User: What surface does this minibinder cover on its target, an OmpA family protein from Hahella?

Target: MKNLSKFSLLAAAVIGLSACASSQPEPVVEEPVVIEPAQPEPVVEPAPEPVVEAAPMPSANIEFAFDSAKIGPGEQGDLQQWASYIQEGAYNRVEIHGHADDTGSADYNRKLSADRANSTVQALRNLVSGQVDFVVVPHGEEQPLAENSNEQGRQMNRRVEIVPQGASL

Starting binder: NSDYDSEEAEYYAREFLKTLIKLYENGEISEEALESFREANREAEAKGYYLDYEELSELMEEALRQ

Folding the sequences together gives this model.
Amino acid sequence: MKNLSKFSLLAAAVIGLSACASSQPEPVVEEPVVIEPAQPEPVVEPAPEPVVEAAPMPSANIEFAFDSAKIGPGEQGDLQQWASYIQEGAYNRVEIHGHADDTGSADYNRKLSADRANSTVQALRNLVSGQVDFVVVPHGEEQPLAENSNEQGRQMNRRVEIVPQGASL
Amino acid sequence: NSDYDSEEAEYYAREFLKTLIKLYENGEISEEALESFREANREAEAKGYYLDYEELSELMEEALRQ
Repeated sequence: MKNLSKFSLLAAAVIGLSACASSQPEPVVEEPVVIEPAQPEPVVEPAPEPVVEAAPMPSANIEFAFDSAKIGPGEQGDLQQWASYIQEGAYNRVEIHGHADDTGSADYNRKLSADRANSTVQALRNLVSGQVDFVVVPHGEEQPLAENSNEQGRQMNRRVEIVPQGASL
Repeated sequence: NSDYDSEEAEYYAREFLKTLIKLYENGEISEEALESFREANREAEAKGYYLDYEELSELMEEALRQ
């Protein structure tokens, strides 16, 4: 019946609309889609791992008492923050800049500043795993942070500055 | 001692150390003598006090005798 055939085509337009008779649509829809049923192995969307935010770079210097290269217990928190920053940033080279106040000779203060830097390196090595190249840079009294005219300024100068090198990539 | 405070004690400790460093660099005292002074000073500070002028003087006299 060719007329039926044509009618069928016309109905197909409608059927395309309704498709139900024949299904249309496209029902595909439910895609089905979604229909997968079967899977479960879902790709487990990973639970959001806690996003480990990069630790902010510490700003604290390691401070030292008069004529001492010993790291006091009050510095341990700052050392831990620096160690975490170095570790998480995957720095492989860190410069440790030693300083002194203006007490003593230039040669004496250069040695003292080296000893302070070395004490800081040892402390950081106890806190950081992996291969980190710590480089001691002794400045003696030559790079004051503050004036040496009073004890507060001298305390600020009795310090080590920690300078990570290379990009943390 | 009402006349004794941490700033005054630090001043004397600093002035004595300056003198001993000069003496060491001039060869008038040994490195061991200088280090003995430094160690006594650091030990006091670790215990929460500073050596007074008389104690610093005695350490300097001892360093000069070595």

Advisor: Two binder helices lie across the target's loops around F66, D67 and T103, reaching helical residues Y108, E151 and R154. The structures are computed, and every effect on binding is a model's judgment of the interface rather than a measurement.

User: What does the first round's swap in the binder, R42L, do?

Advisor: Predicted affinity falls sharply. R42, on the second helix, hydrogen-bonds to the backbone of the target's D67 and rests against S68. Leucine cannot make that bond, which may be why the model no longer places the binder reliably.

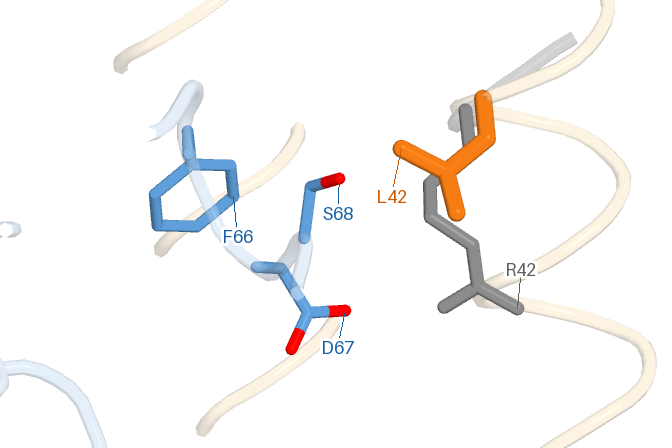
R42L near the target's F66, D67 and S68, with the old side chain gray, the new one orange and target residues blue. Only one of the repeated predictions is pictured each time, with dashes for its possible hydrogen bonds; only those that persist from model to model count as bonds in the text.

User: How about K18W, on the first helix?

Advisor: It is expected to be a much weaker binder. K18 lies against the target's T103, and with tryptophan no clear binding position emerges. A rigid double ring may fit this loop less easily than a flexible lysine.

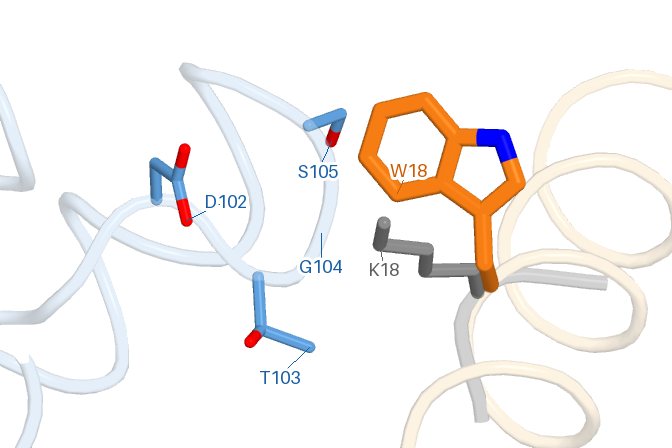
K18W, overlaid on the earlier pose, near the target's D102, T103, G104 and S105.

User: What happens with R38V?

Advisor: The modelled interaction gets far weaker. From the second helix, R38 forms a salt bridge with the target's D67 and a hydrogen bond with Y108, leaning on both. Valine has neither the reach nor the charge, a likely reason the docking becomes uncertain.

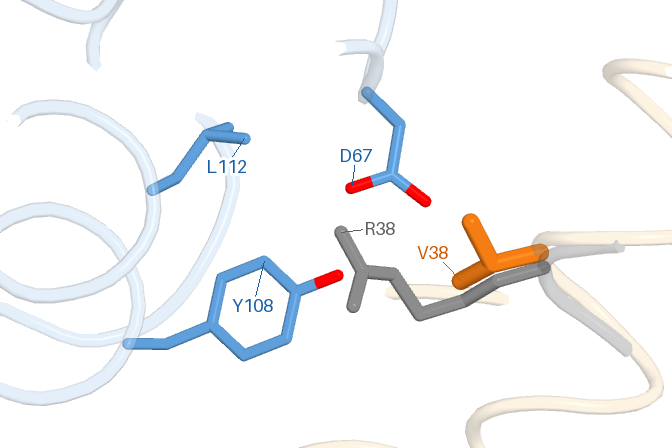
R38V, overlaid on the earlier pose, near the target's D67, Y108 and L112.

User: And E10R/R38A together?

Advisor: Predicted affinity is much lower, with no dependable placement. E10, on the first helix, sits against the target's like-charged E151, so arginine could relieve a repulsion. Alanine, however, removes R38's polar bonds. The two effects cannot be separated here.

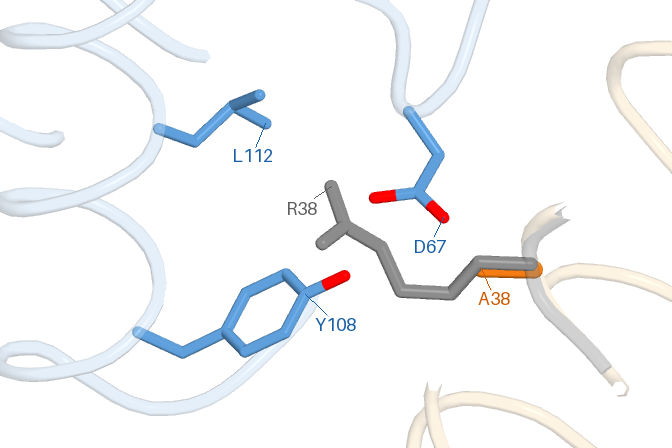
R38A, overlaid on the earlier pose, near the target's D67, Y108 and L112.

User: What about E10L/R38V?

Advisor: Predicted affinity drops steeply, and the complex is again uncertain. Leucine removes the negative charge beside the target's E151, but R38V alone already causes a large loss, so this says little about position 10.

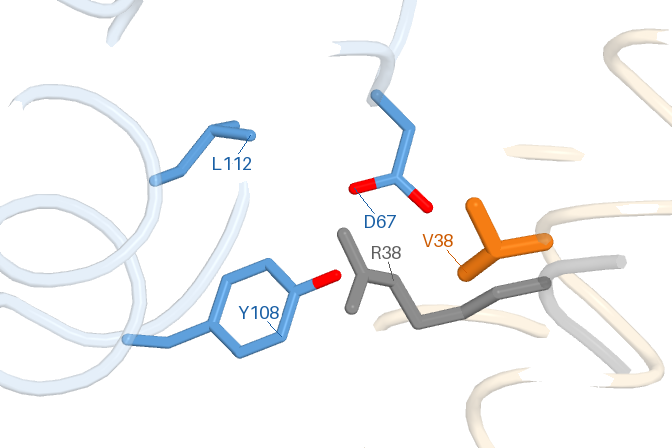
R38V near the target's D67, Y108 and L112.

User: How does A13I/R14Y fare?

Advisor: The modelled interaction weakens greatly. On the first helix, A13 only grazes the target's F66, while R14 lies against F66, T103 and R154, despite sharing R154's charge. The variant has no convincing pose. Isoleucine might crowd F66, or tyrosine might fit poorly in arginine's place.

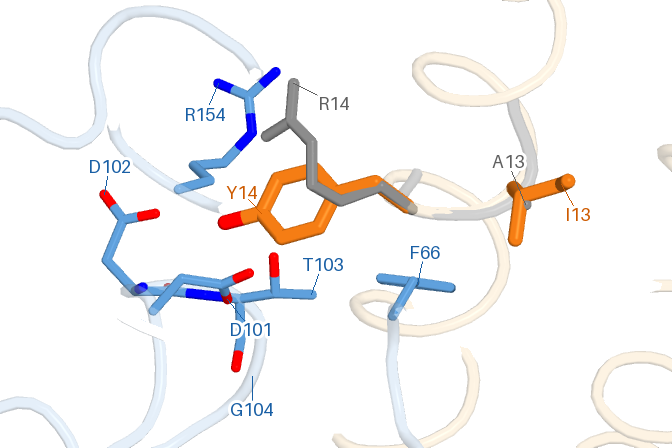
A13I/R14Y, overlaid on the earlier pose, near the target's F66, D101, D102, T103, G104 and R154.

User: And A13K by itself?

Advisor: This is expected to bind far more weakly, and the model cannot settle on a position. A long, charged side chain replaces a methyl group beside the target's F66 ring. Both variants with a larger residue here are consistent with limited room.

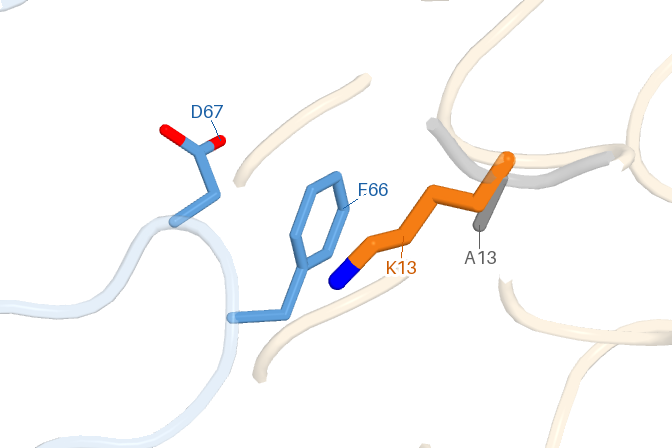
A13K, overlaid on the earlier pose, near the target's F66 and D67.

User: What does R42N do?

Advisor: Predicted affinity increases, making this the running best. Asparagine keeps the contact with the target's S68 but loses the bond to D67's backbone. The binder shifts, bringing its I21 against the target's G104 and its L34 against Y108, while R38 stops leaning on Y108. That backbone bond is evidently dispensable, so leucine's problem may instead be a greasy side chain beside a polar loop.

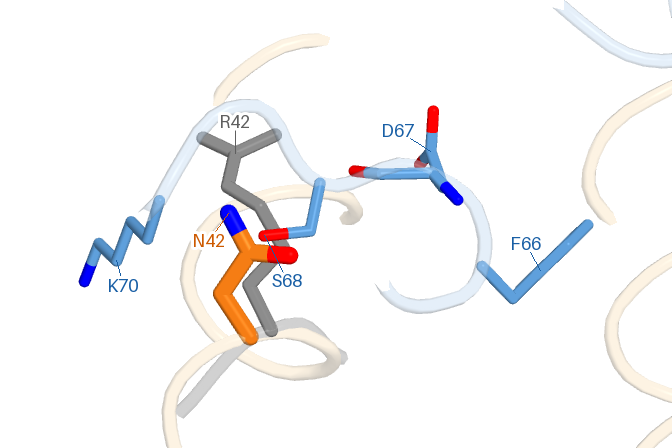
R42N, with the old binder overlaid on the new pose, near the target's F66, D67, S68 and K70.

User: With N42 in place, what about I21V/N41R?

Advisor: Predicted affinity is far lower, and the placement becomes unreliable. I21, on the first helix, fits against the target's G104 and Y108, and N41, on the second, just brushes F66 and D67. Valine could leave a gap or arginine could crowd the loop, but neither is tested alone.

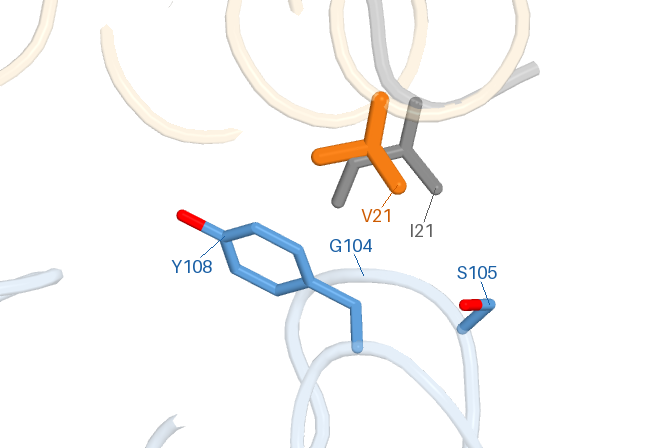
I21V near the target's G104, S105 and Y108.

User: What comes of S2Y/E28K?

Advisor: The modelled interaction gets stronger, and both swaps join the running best. Both sit in binder loops, and neither holds a lasting target contact before or after. The pose shifts, and the binder's F37 gains contact with the target's F66. The contacts do not show why, or which swap matters.

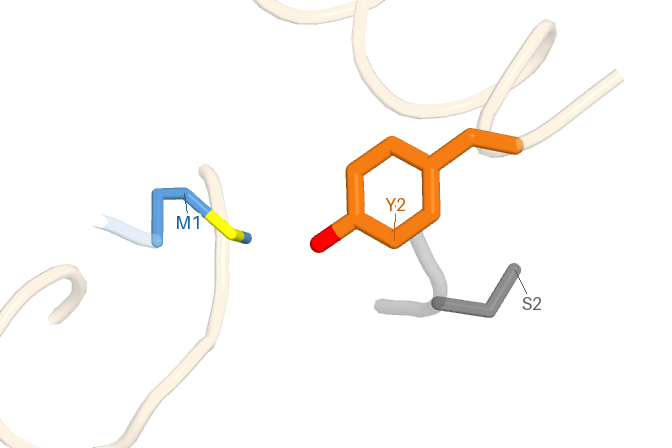
S2Y, with the old binder overlaid on the new pose, near the target's M1.

User: And L34Y/F37M, on the second helix?

Advisor: Predicted affinity decreases sharply, with no well-defined complex. L34 rests on the target's Y108, and F37 on F66 and D67. Tyrosine adds bulk and a hydroxyl, while methionine removes a ring from beside F66. Either could disturb the fit.

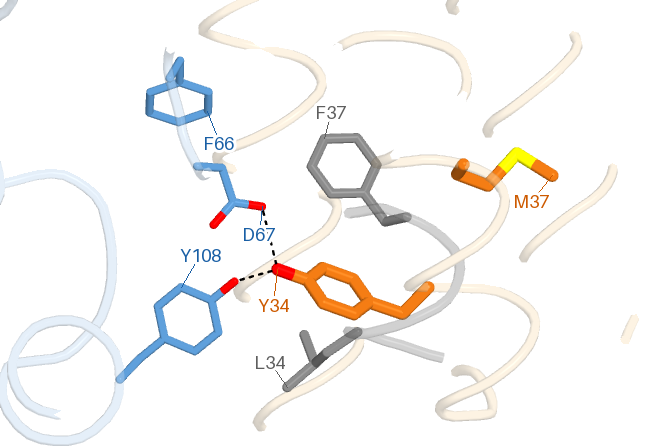
L34Y/F37M near the target's F66, D67 and Y108.

User: What does D3Y do?

Advisor: The result is expected to be a much weaker binder. Neither residue at this loop position keeps a target contact. Yet the pose shifts, breaking two bonds the running best has by now: R14's salt bridge to the target's D102 and N41's hydrogen bond to the backbone of F66. Those losses may explain the drop, though their link to the swap is unclear.

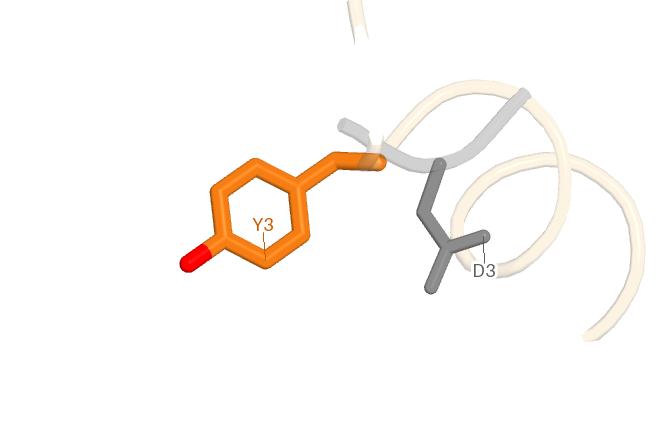
D3Y, with no target residue close enough to be drawn.

User: How does L34F do alone?

Advisor: The modelled interaction becomes much weaker, and the binder's position is left in doubt. Phenylalanine preserves leucine's hydrophobic character beside the target's Y108, so size or shape is the likelier problem. That would fit the tyrosine variant too.

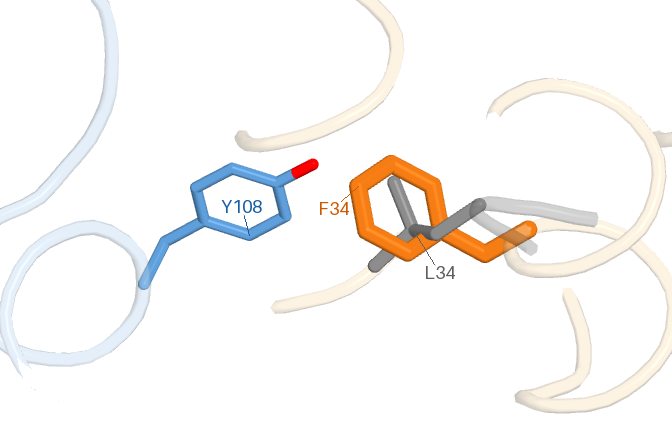
L34F, overlaid on the earlier pose, near the target's Y108.

User: What about L17N?

Advisor: Predicted affinity falls a long way. From the first helix, L17 nestles among the target's F66, D67 and Y108. Asparagine gives no trustworthy pose, probably because a polar amide is a poor partner for those aromatic rings.

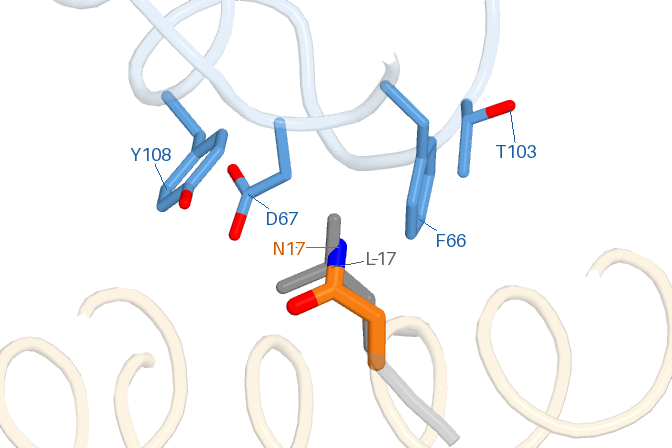
L17N, overlaid on the earlier pose, near the target's F66, D67, T103 and Y108.

User: And E25K?

Advisor: Predicted affinity is far lower. E25, on the first helix, hydrogen-bonds to the target's S105. Lysine reverses the charge and cannot accept a hydrogen bond, which plausibly explains the unsettled docking.

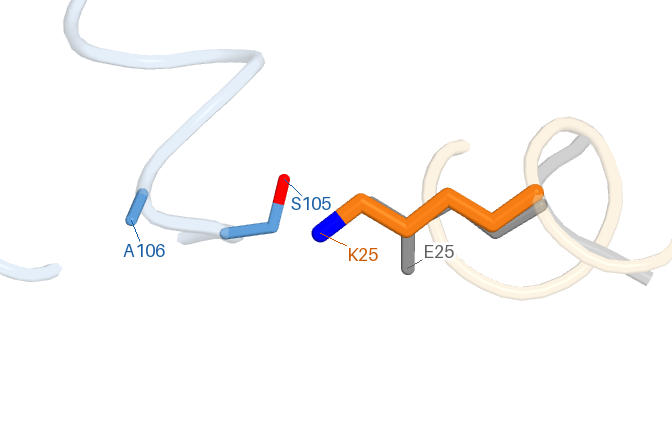
E25K, overlaid on the earlier pose, near the target's S105 and A106.

User: What happens with E45Q?

Advisor: This is expected to be a stronger binder, and it becomes the running best. E45, on the second helix, only skims the target's A65, whereas glutamine settles against it, although the binder's N42 loses its snug contact with S68. A neutral amide may be easier to hold beside alanine's methyl group than a charged carboxylate.

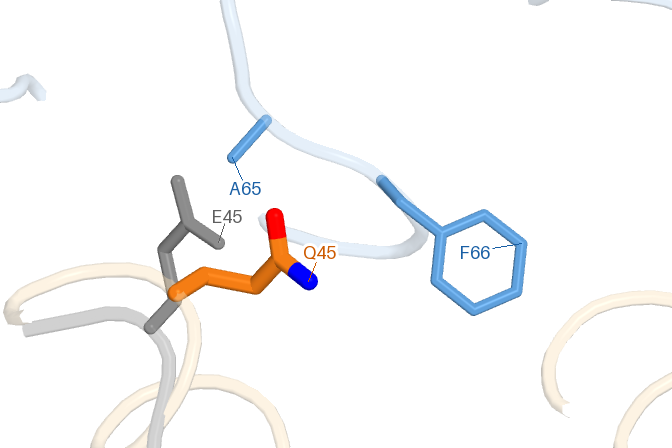
E45Q near the target's A65 and F66.

User: What does L34F do on this new background?

Advisor: The modelled interaction again gets far weaker. Leucine now only brushes the target's Y108, while phenylalanine presses against it. The binder's N42 gains a bond to D67's backbone, and Q45 reaches F66. But I21 leaves G104, F37 leaves D67, and R38 loses the salt bridge it now makes with the target's D115. The ring seems to gain local contact at the expense of the wider fit.

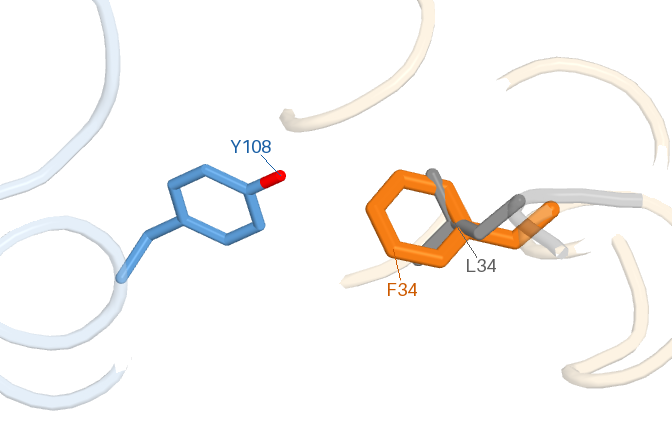
L34F, with the old binder overlaid on the new pose, near the target's Y108.

User: And R38I/Q45D?

Advisor: Predicted affinity decreases greatly, and no reliable arrangement appears. Isoleucine cannot pair with the target's D115, and aspartate puts a shorter, charged side chain beside A65. Both echo earlier rounds, but their shares of the loss are unknown.

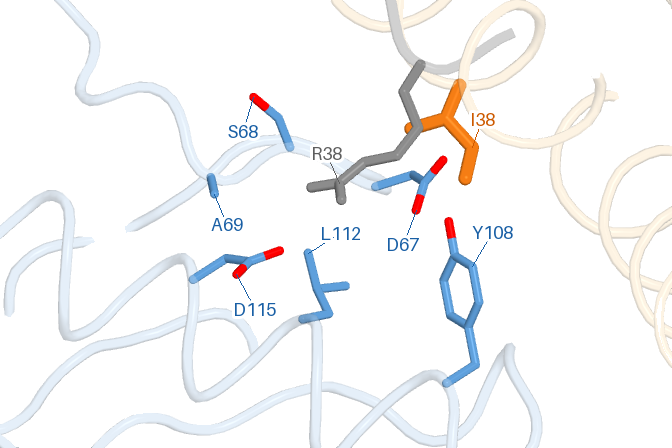
R38I, overlaid on the earlier pose, near the target's D67, S68, A69, Y108, L112 and D115.

User: Which design comes out best overall?

Advisor: The one carrying S2Y/E28K/R42N/E45Q. Its predicted affinity is far higher than the starting binder's, and its interface is modelled with confidence.

Final binder: NYDYDSEEAEYYAREFLKTLIKLYENGKISEEALESFREANNEAQAKGYYLDYEELSELMEEALRQ

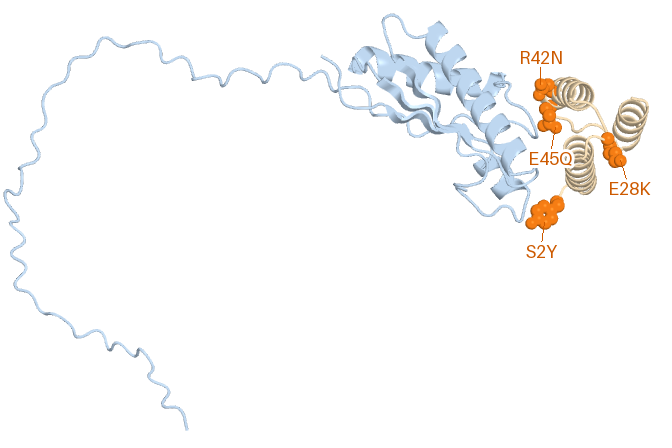
The whole final complex, with the target pale blue, the binder pale orange and side chains that differ from the start as orange spheres.

User: So what does this target want from a binder?

Advisor: The predictions favor a close hydrophobic fit around the target's F66, D67 and Y108. The binder supplies a small A13 and an aliphatic L17 against F66, F37 against D67, and I21 against G104 and Y108. Y50 also touches F66 and hydrogen-bonds to the target's E151.

Polar bonds surround that core. The binder's R38 pairs with the target's D115, R14 with D102 and E10 with R154, while E25 bonds to S105 and N41 to F66's backbone. Neutral amides are favored along the second helix, with N42 bonding to the target's S68 and touching K70, and Q45 against A65.

The predictions argue against bulky residues at binder positions 13 and 18, rings at 34, a polar residue at 17, a positive charge at 25, leucine at 42, and trading R38 for a nonpolar side chain. Positions 10, 14, 21, 37 and 41 change only in pairs, so their needs are less certain. Loop swaps away from the interface can move predicted affinity either way, so they should not be assumed harmless.